The target is a DUF3363 domain-containing protein from Alphaproteobacteria.

Target sequence: MLKKLERQEVSKVADKLSEKLGKQYIPTATGDSINGTYTKPIELASGRYAIIEQSKEFNLVPWRSVLERSRNQLVTGKVGGSGISWQIGKRRGIGR

Starting nanobody sequence, numbered sequentially along the chain: QVQLVESGGGLVQAGGSLRLSCAASGLTFSDYIMAWFRRAPGKEREFVAAIDVDFGLTYYADSVKGRFTISRDHAKNTVSLQMNSLRPEDTAVYYCAAKDFDRVGGFYSPSAYEYWGQGTRVTVSA

Backbone model:
Amino acid sequence: MLKKLERQEVSKVADKLSEKLGKQYIPTATGDSINGTYTKPIELASGRYAIIEQSKEFNLVPWRSVLERSRNQLVTGKVGGSGISWQIGKRRGIGR
Amino acid sequence: QVQLVESGGGLVQAGGSLRLSCAASGLTFSDYIMAWFRRAPGKEREFVAAIDVDFGLTYYADSVKGRFTISRDHAKNTVSLQMNSLRPEDTAVYYCAAKDFDRVGGFYSPSAYEYWGQGTRVTVSA
Repeated sequence: MLKKLERQEVSKVADKLSEKLGKQYIPTATGDSINGTYTKPIELASGRYAIIEQSKEFNLVPWRSVLERSRNQLVTGKVGGSGISWQIGKRRGIGR
Repeated sequence: QVQLVESGGGLVQAGGSLRLSCAASGLTFSDYIMAWFRRAPGKEREFVAAIDVDFGLTYYADSVKGRFTISRDHAKNTVSLQMNSLRPEDTAVYYCAAKDFDRVGGFYSPSAYEYWGQGTRVTVSA
């Protein structure tokens, strides 16, 4: 019941965002790679989400604090069973 | 500096209408979630309505759905709350609040909002 209502909210918001952005909403699935620009967080009743934009498409994914300093920057993430694993800045420090 | 200035409060009979306004200055309006909260005597602040200024997404407390409408005007940096079918239990001081969309915290919570107006009193007589 709650997950169904959450999907309904995300779908309705994605429709409004698609119209405003002129881009197609692409849902994410486990195993997907996400590559795009983190342009803005958005607060929904079901929680905080991140808008990740590509040239013709966008994703709407659960926000995580690791994204906090990456606004308007290219981000890369891997969708797993327990969430998205983001690759931001940390690999640069390790890969000296 | 950021200023939020509410107006439009007053005394109205039950069943009547009022329109509140909140003029925002000193901020980039489209970066904010704007909200109305209210405080009745002896109670804590409660969420009334919120709007994501950039996208125009609106949210309402269950107690006001269908009666209140939040809106914004980009040109005037103003958020409004149209209150219809007013009831005595709507009597409260109404506060405008602003939350940068980057700020962590849900829009229902007063603690998520960094800027507040001084409030405008609404009294609904039976």

Every structure here is computed, and every gain or loss is an estimate rather than a measurement.

The first trial changes the binder's Gly106 to Pro in CDR3. The starting design cannot be placed reliably on the target, so the glycine's contacts are unknown. The prediction is a far better binder, and it becomes the parent sequence, the running best on which further substitutions are made. Pro106 only grazes target Glu43, so the benefit may come from proline stiffening the loop in a suitable shape.

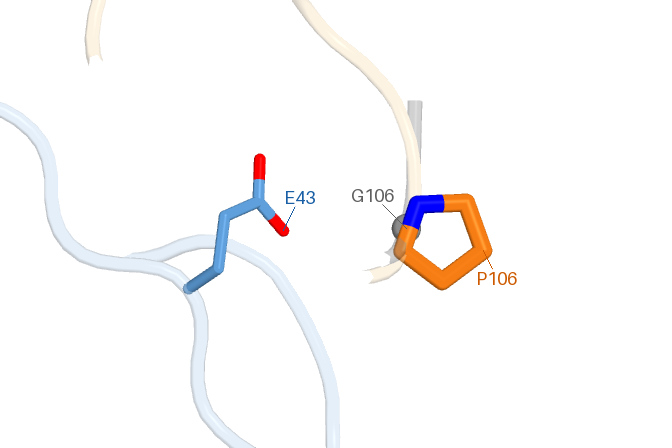
Gly106 to Pro near target Glu43, with the old residue in gray, the new one in orange and the target in blue. Dashes in these pictures mark polar contacts in a single prediction; the discussion ignores those that don't recur across predictions.

The second trial combines Phe55 to Trp with Pro106 to Arg. Phe55, in CDR2, rests against target Leu17, Lys20, Lys40, Ile42 and Ile51, while Pro106 brushes Glu43. Assessed against the target, the variant shows a large loss in predicted affinity, and the parent sequence stays. No reliable pose emerges. Tryptophan may overfill the site, or the loop may need its proline.

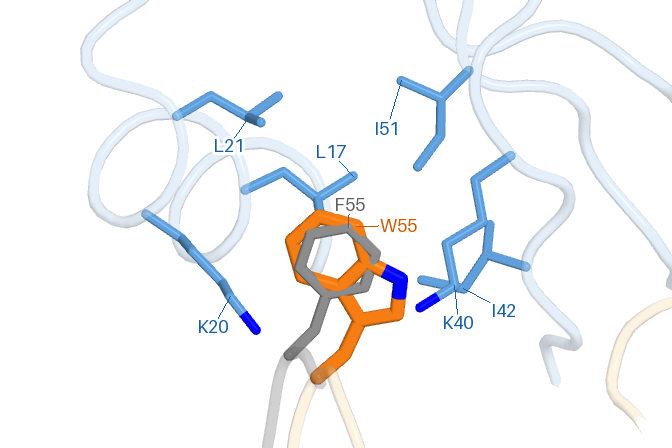
Phe55 to Trp among target Leu17, Lys20, Lys40, Ile42 and Ile51.

Next comes Asp102 to Lys in CDR3. The aspartate makes a salt bridge with target Arg71 and a backbone hydrogen bond to Arg48. Introducing lysine is predicted to lower binding sharply, and it is not kept. The variant's placement is uncertain, but putting a positive charge beside two arginines plausibly turns attraction into repulsion.

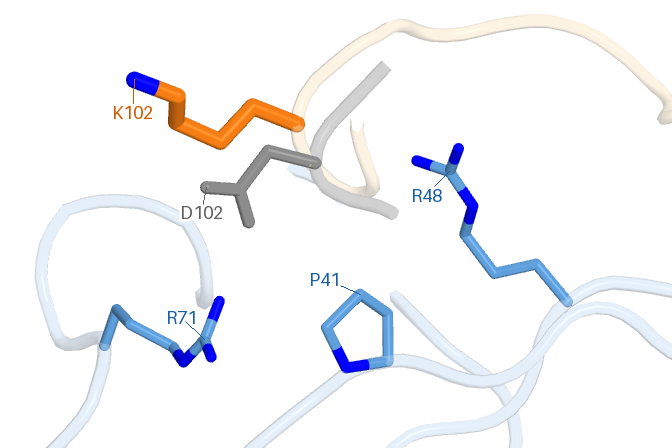
Asp102 to Lys beside target Pro41, Arg48 and Arg71.

The fourth trial pairs Ser30 to Trp in CDR1 with Asp54 to Gln in CDR2. Ser30 skims target Lys40, while Asp54 forms a salt bridge with that lysine and a backbone hydrogen bond to Lys20. The computed verdict is a far worse binder, so neither substitution stays. There is no dependable complex to inspect, and either the lost charge or the added bulk could be responsible.

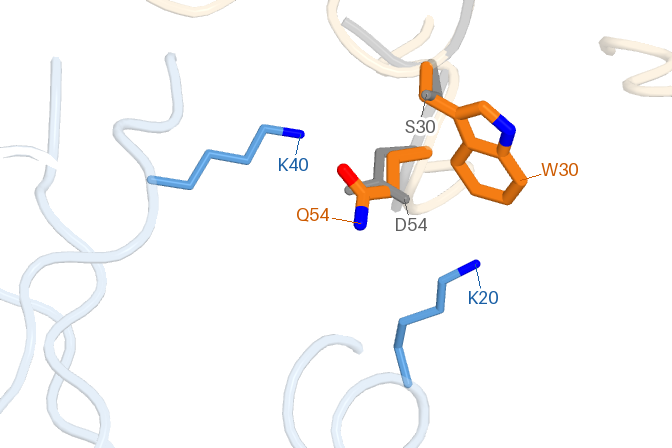
Asp54 to Gln and Ser30 to Trp, overlaid on the earlier pose with target Lys20 and Lys40.

The fifth trial changes Lys99 to Arg in CDR3. The lysine forms a salt bridge with target Glu43 while lying near the positive Arg48. This variant suffers a large loss in modelled affinity and is set aside. It has no settled pose despite keeping the charge, which suggests that the size and shape of the charged group matter too.

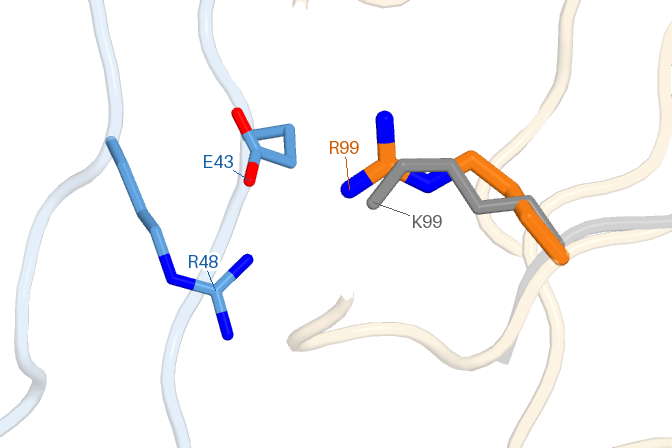
Lys99 to Arg, overlaid on the earlier pose with target Glu43 and Arg48.

The sixth trial, Lys99 to Asp, reverses the charge facing target Glu43 and Arg48. Introducing it is expected to weaken binding greatly, so the lysine remains. Again the binder cannot be placed. A short acidic side chain would probably repel Glu43, and any attraction to Arg48 seems not to compensate.

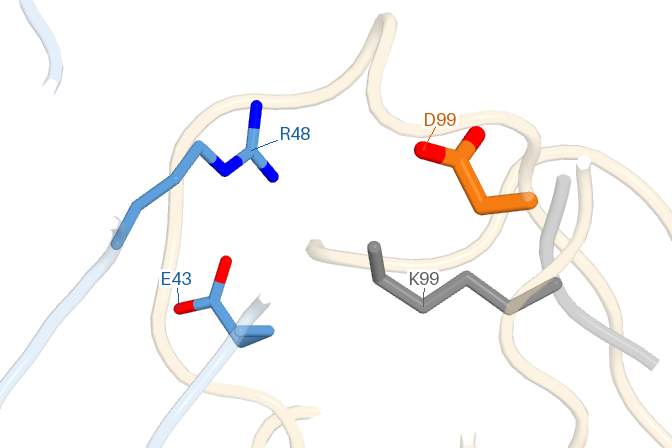
Lys99 to Asp near target Glu43 and Arg48.

Ser30 to Gly and Tyr59 to Trp come next. Ser30 lightly touches target Lys40, and Tyr59, in CDR2, lies against target Ala45. The pair is predicted to make a far worse binder and is dropped. With no trustworthy pose, a looser CDR1 and an oversized ring at position 59 are both possible explanations.

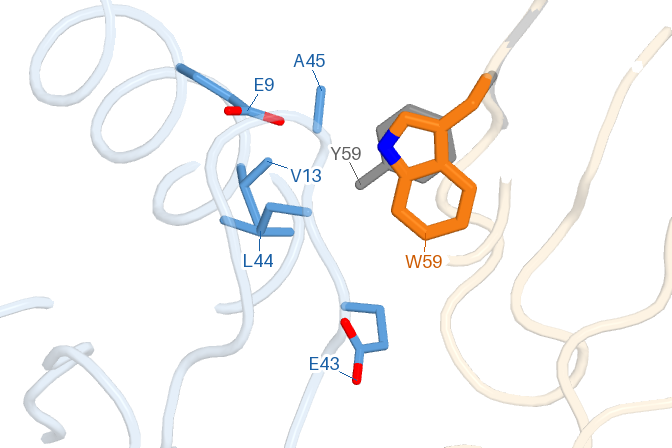
Tyr59 to Trp, overlaid on the earlier pose with target Glu9, Val13 and Ala45.

The eighth trial joins Lys99 to Arg with Tyr108 to Glu in CDR3. Lys99 pairs with target Glu43, and Tyr108 just reaches target Ala45. The variant shows a large computed loss in affinity, leaving the parent sequence in place. Its contacts cannot be assigned. Since the arginine alone has a similar cost, this says little about position 108.

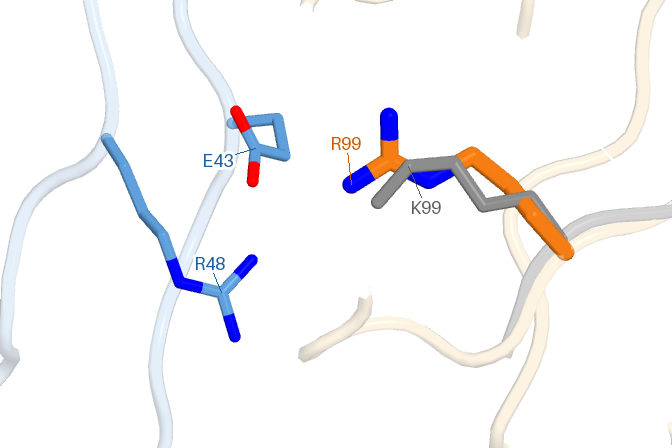
Lys99 to Arg in the double variant, overlaid on the earlier pose with target Glu43 and Arg48.

The ninth trial makes two aromatic substitutions, Tyr59 to Trp and Phe107 to Tyr. Tyr59 contacts target Ala45, and Phe107, in CDR3, lies along target Glu43, Leu44 and Ala45. Introducing both is predicted to lower binding steeply, and neither is retained. No clear pose results. The enlarged side chains may crowd the same stretch of target, though their effects cannot be separated.

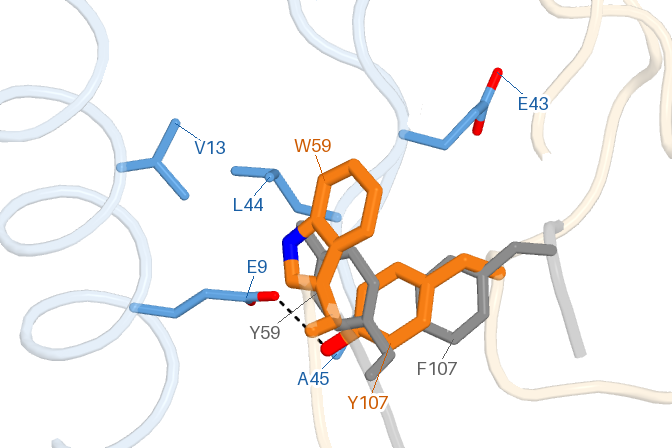
Phe107 to Tyr and Tyr59 to Trp around target Glu43, Leu44 and Ala45.

The tenth trial changes Asp52 to Leu in CDR2, where the aspartate makes only glancing contact with target Lys40 and Ile42. The prediction is a worse binder, so Asp52 stays. Leu52 does settle against Ile42, but the binder's Lys99 loses its salt bridge with target Glu43, and its Val104 leaves target Arg48. The local hydrophobic gain seems to disturb how CDR3 sits.

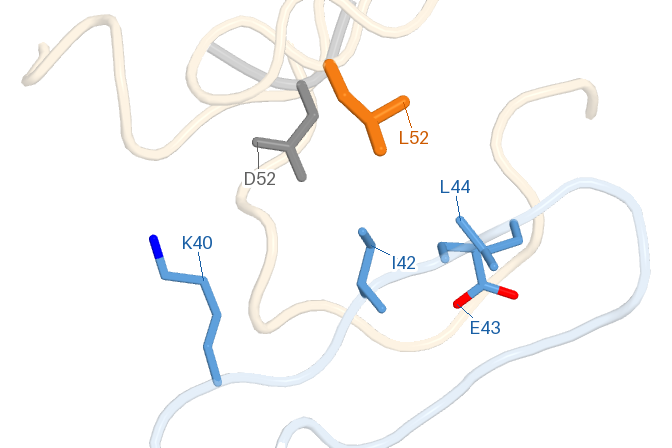
Asp52 to Leu beside target Lys40, Ile42, Glu43 and Leu44.

Next are Asp102 to Ser and Val104 to Tyr, both in CDR3. Asp102 engages target Arg48 and Arg71, while Val104 nestles against Arg48 and Trp63. Assessed against the target, the variant loses predicted affinity and is not carried forward. Ser102 makes no steady contact, and Tyr104 keeps only Trp63. Losing these contacts with both arginines is the likely cost.

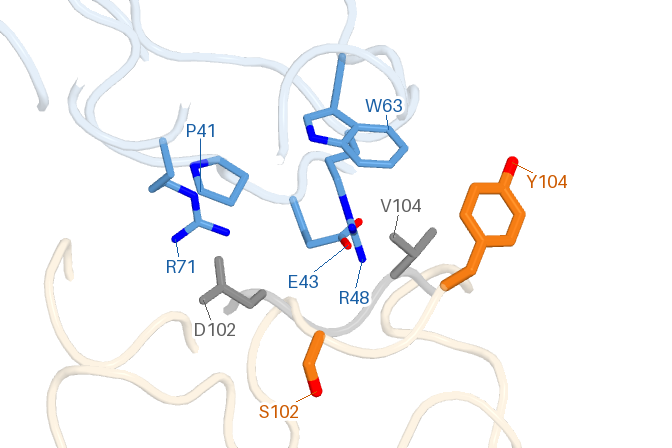
Val104 to Tyr and Asp102 to Ser near target Arg48, Trp63 and Arg71.

The twelfth trial, Phe55 to Val, replaces the ring that contacts target Leu17, Lys20, Lys40, Ile42 and Ile51. Introducing valine is expected to reduce binding greatly, so phenylalanine stays. The variant has no convincing placement. Valine is hydrophobic too, but probably too short to span this broad patch.

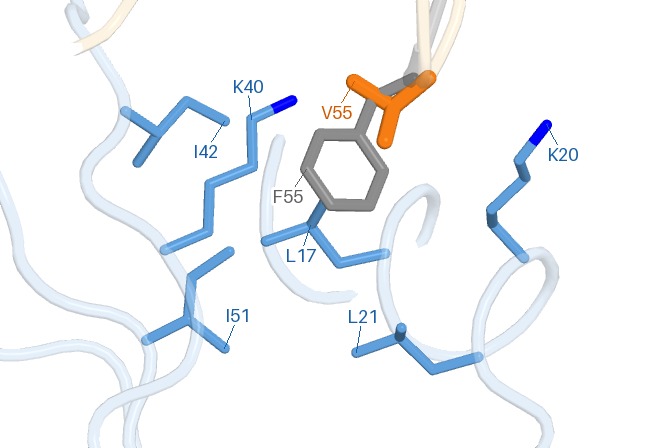
Phe55 to Val, overlaid on the earlier pose with target Leu17, Ile42 and Ile51.

The thirteenth trial combines Leu57 to Arg with Lys99 to Tyr. Leu57, in CDR2, leans on target Val13, Lys16 and Ile42, and Lys99 pairs with target Glu43. The modelled result is a far worse binder, and both substitutions are dropped. The pose is unresolved. Placing a positive charge by Lys16 and two nonpolar residues may hurt, as may removing the salt bridge.

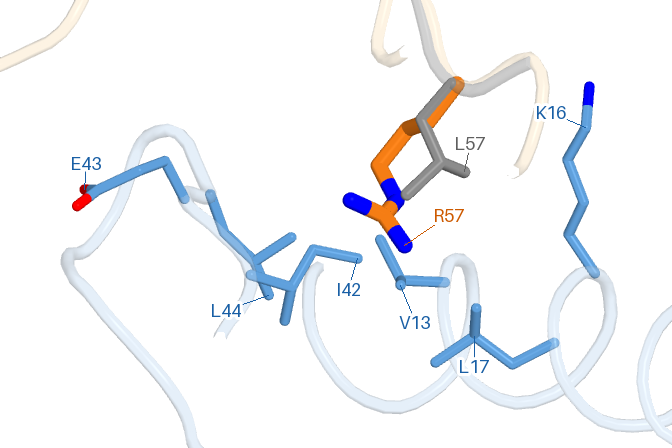
Leu57 to Arg, overlaid on the earlier pose with target Val13, Lys16 and Ile42.

Gly56 to Met and Val104 to Ser follow. Gly56, in CDR2, makes a backbone hydrogen bond to target Lys16, and Val104 touches target Arg48 and Trp63. The variant shows a large drop in predicted affinity, and the parent sequence stands. No reliable complex emerges. Methionine may strain the loop, or polar serine may give up useful packing.

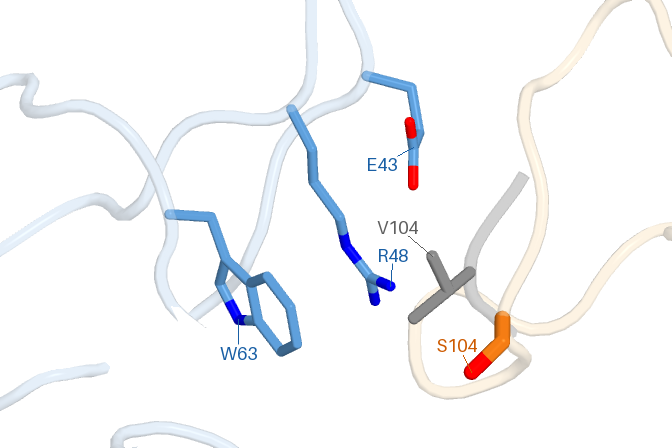
Val104 to Ser beside target Glu43, Arg48 and Trp63.

The fifteenth trial changes Phe107 to Leu, where the ring covers target Glu43, Leu44 and Ala45. Introducing leucine is predicted to lower binding sharply, and it is not kept. Its contacts are uncertain, but the result suggests that a flat ring fits this surface better than a branched side chain.

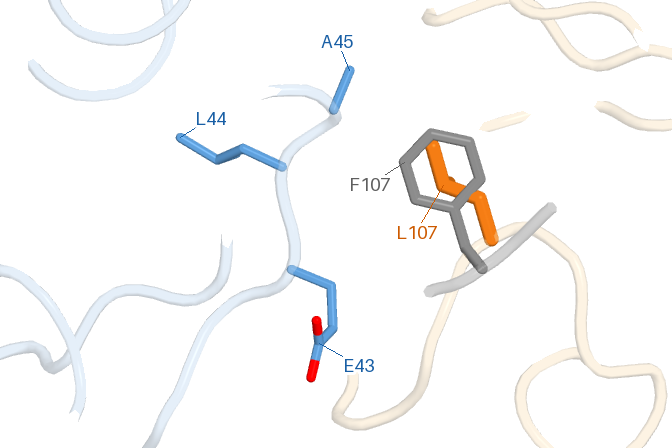
Phe107 to Leu along target Glu43, Leu44 and Ala45.

The sixteenth trial pairs Ser30 to Asn with Gly56 to Asp. Ser30 grazes target Lys40, and Gly56 has its backbone hydrogen bond to target Lys16. The prediction is a better binder, which becomes the parent sequence. Asn30 and Asp56 keep those same contacts, so the contacts do not explain the gain. A negative charge near Lys16 could help, but neither substitution is tested alone.

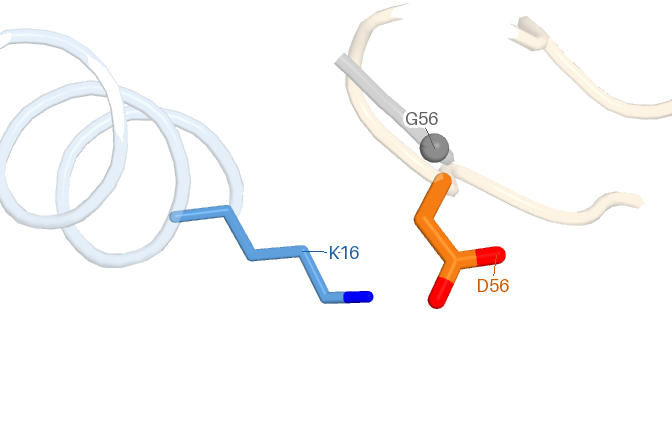
Gly56 to Asp beside target Lys16.

Next, Tyr59 to Ile replaces the ring lying against target Ala45. Compared with the new parent sequence, the variant shows a large loss in computed affinity and is set aside. It cannot be placed with confidence. Isoleucine may lack the reach and flat face that tyrosine offers.

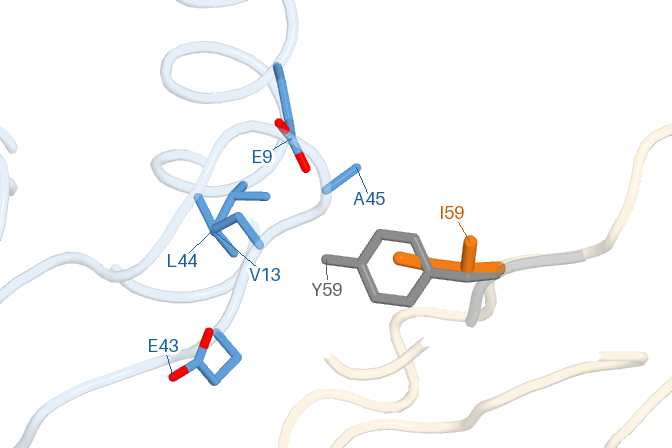
Tyr59 to Ile, overlaid on the earlier pose with target Glu9, Val13 and Ala45.

The eighteenth trial changes Asp31 to Arg in CDR1, where the aspartate has no steady target contact. Introducing arginine is predicted to raise binding, and it is carried forward. Arg31 has no steady contact either, and the binder's Asp102 loses its backbone hydrogen bond to target Arg48. The contacts leave this gain unexplained.

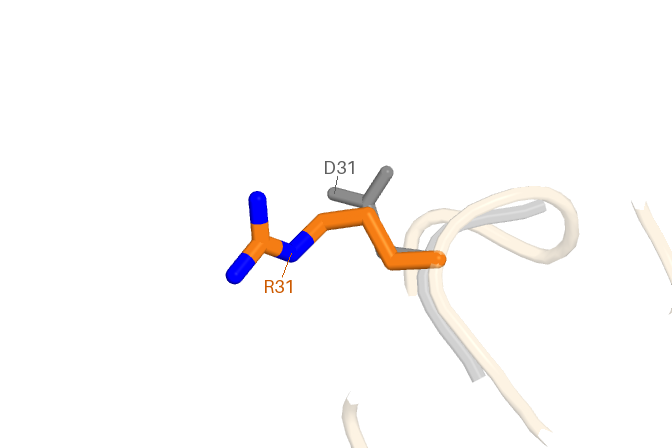
Asp31 to Arg, with no target residue close enough to draw.

The best design overall carries Ser30 to Asn, Asp31 to Arg, Gly56 to Asp and Gly106 to Pro. It has a confidently modelled interface and is predicted to bind far better than the start.

Final sequence: QVQLVESGGGLVQAGGSLRLSCAASGLTFNRYIMAWFRRAPGKEREFVAAIDVDFDLTYYADSVKGRFTISRDHAKNTVSLQMNSLRPEDTAVYYCAAKDFDRVGPFYSPSAYEYWGQGTRVTVSA

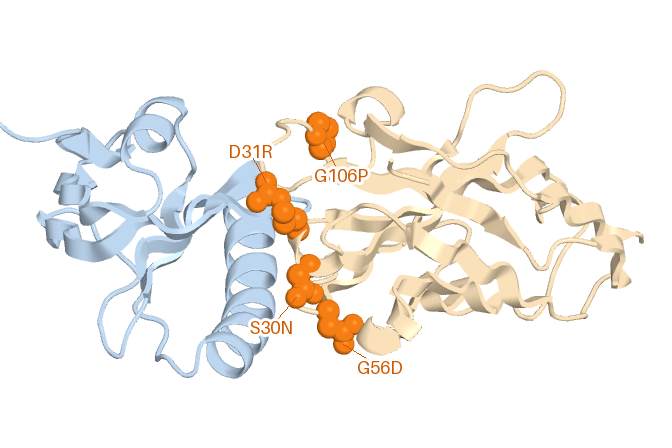
The whole final complex, with the target in pale blue, the binder in pale orange and the side chains that differ from the start as orange spheres.

For this target, the predictions favor a binder that grips through CDR2 and CDR3, with fitted hydrophobic side chains flanked by complementary charges. In CDR2, Phe55 covers the patch around target Leu17, Ile42 and Ile51, Leu57 meets target Val13 and Lys16, and Tyr59 rests on target Ala45. The acidic Asp54 and Asp56 form salt bridges with target Lys40 and Lys16, respectively, in the final model.

In CDR3, Lys99 pairs with target Glu43 and Asp102 with target Arg71, although each also lies near a like charge. Phe101 lies against target Lys40 and Pro41 and, like the binder's Arg103, makes a backbone hydrogen bond to target Arg48. Compact Val104 fits against target Arg48 and Trp63, Phe107 covers target Leu44 and Ala45, and Pro106 probably steadies the loop.

The predictions argue against trading the rings at binder positions 55, 59 and 107 for aliphatic side chains, reversing the charge at 99 or 102, or replacing Lys99 even with arginine. They also disfavor leucine at 52, where extra packing comes with the loss of contacts elsewhere.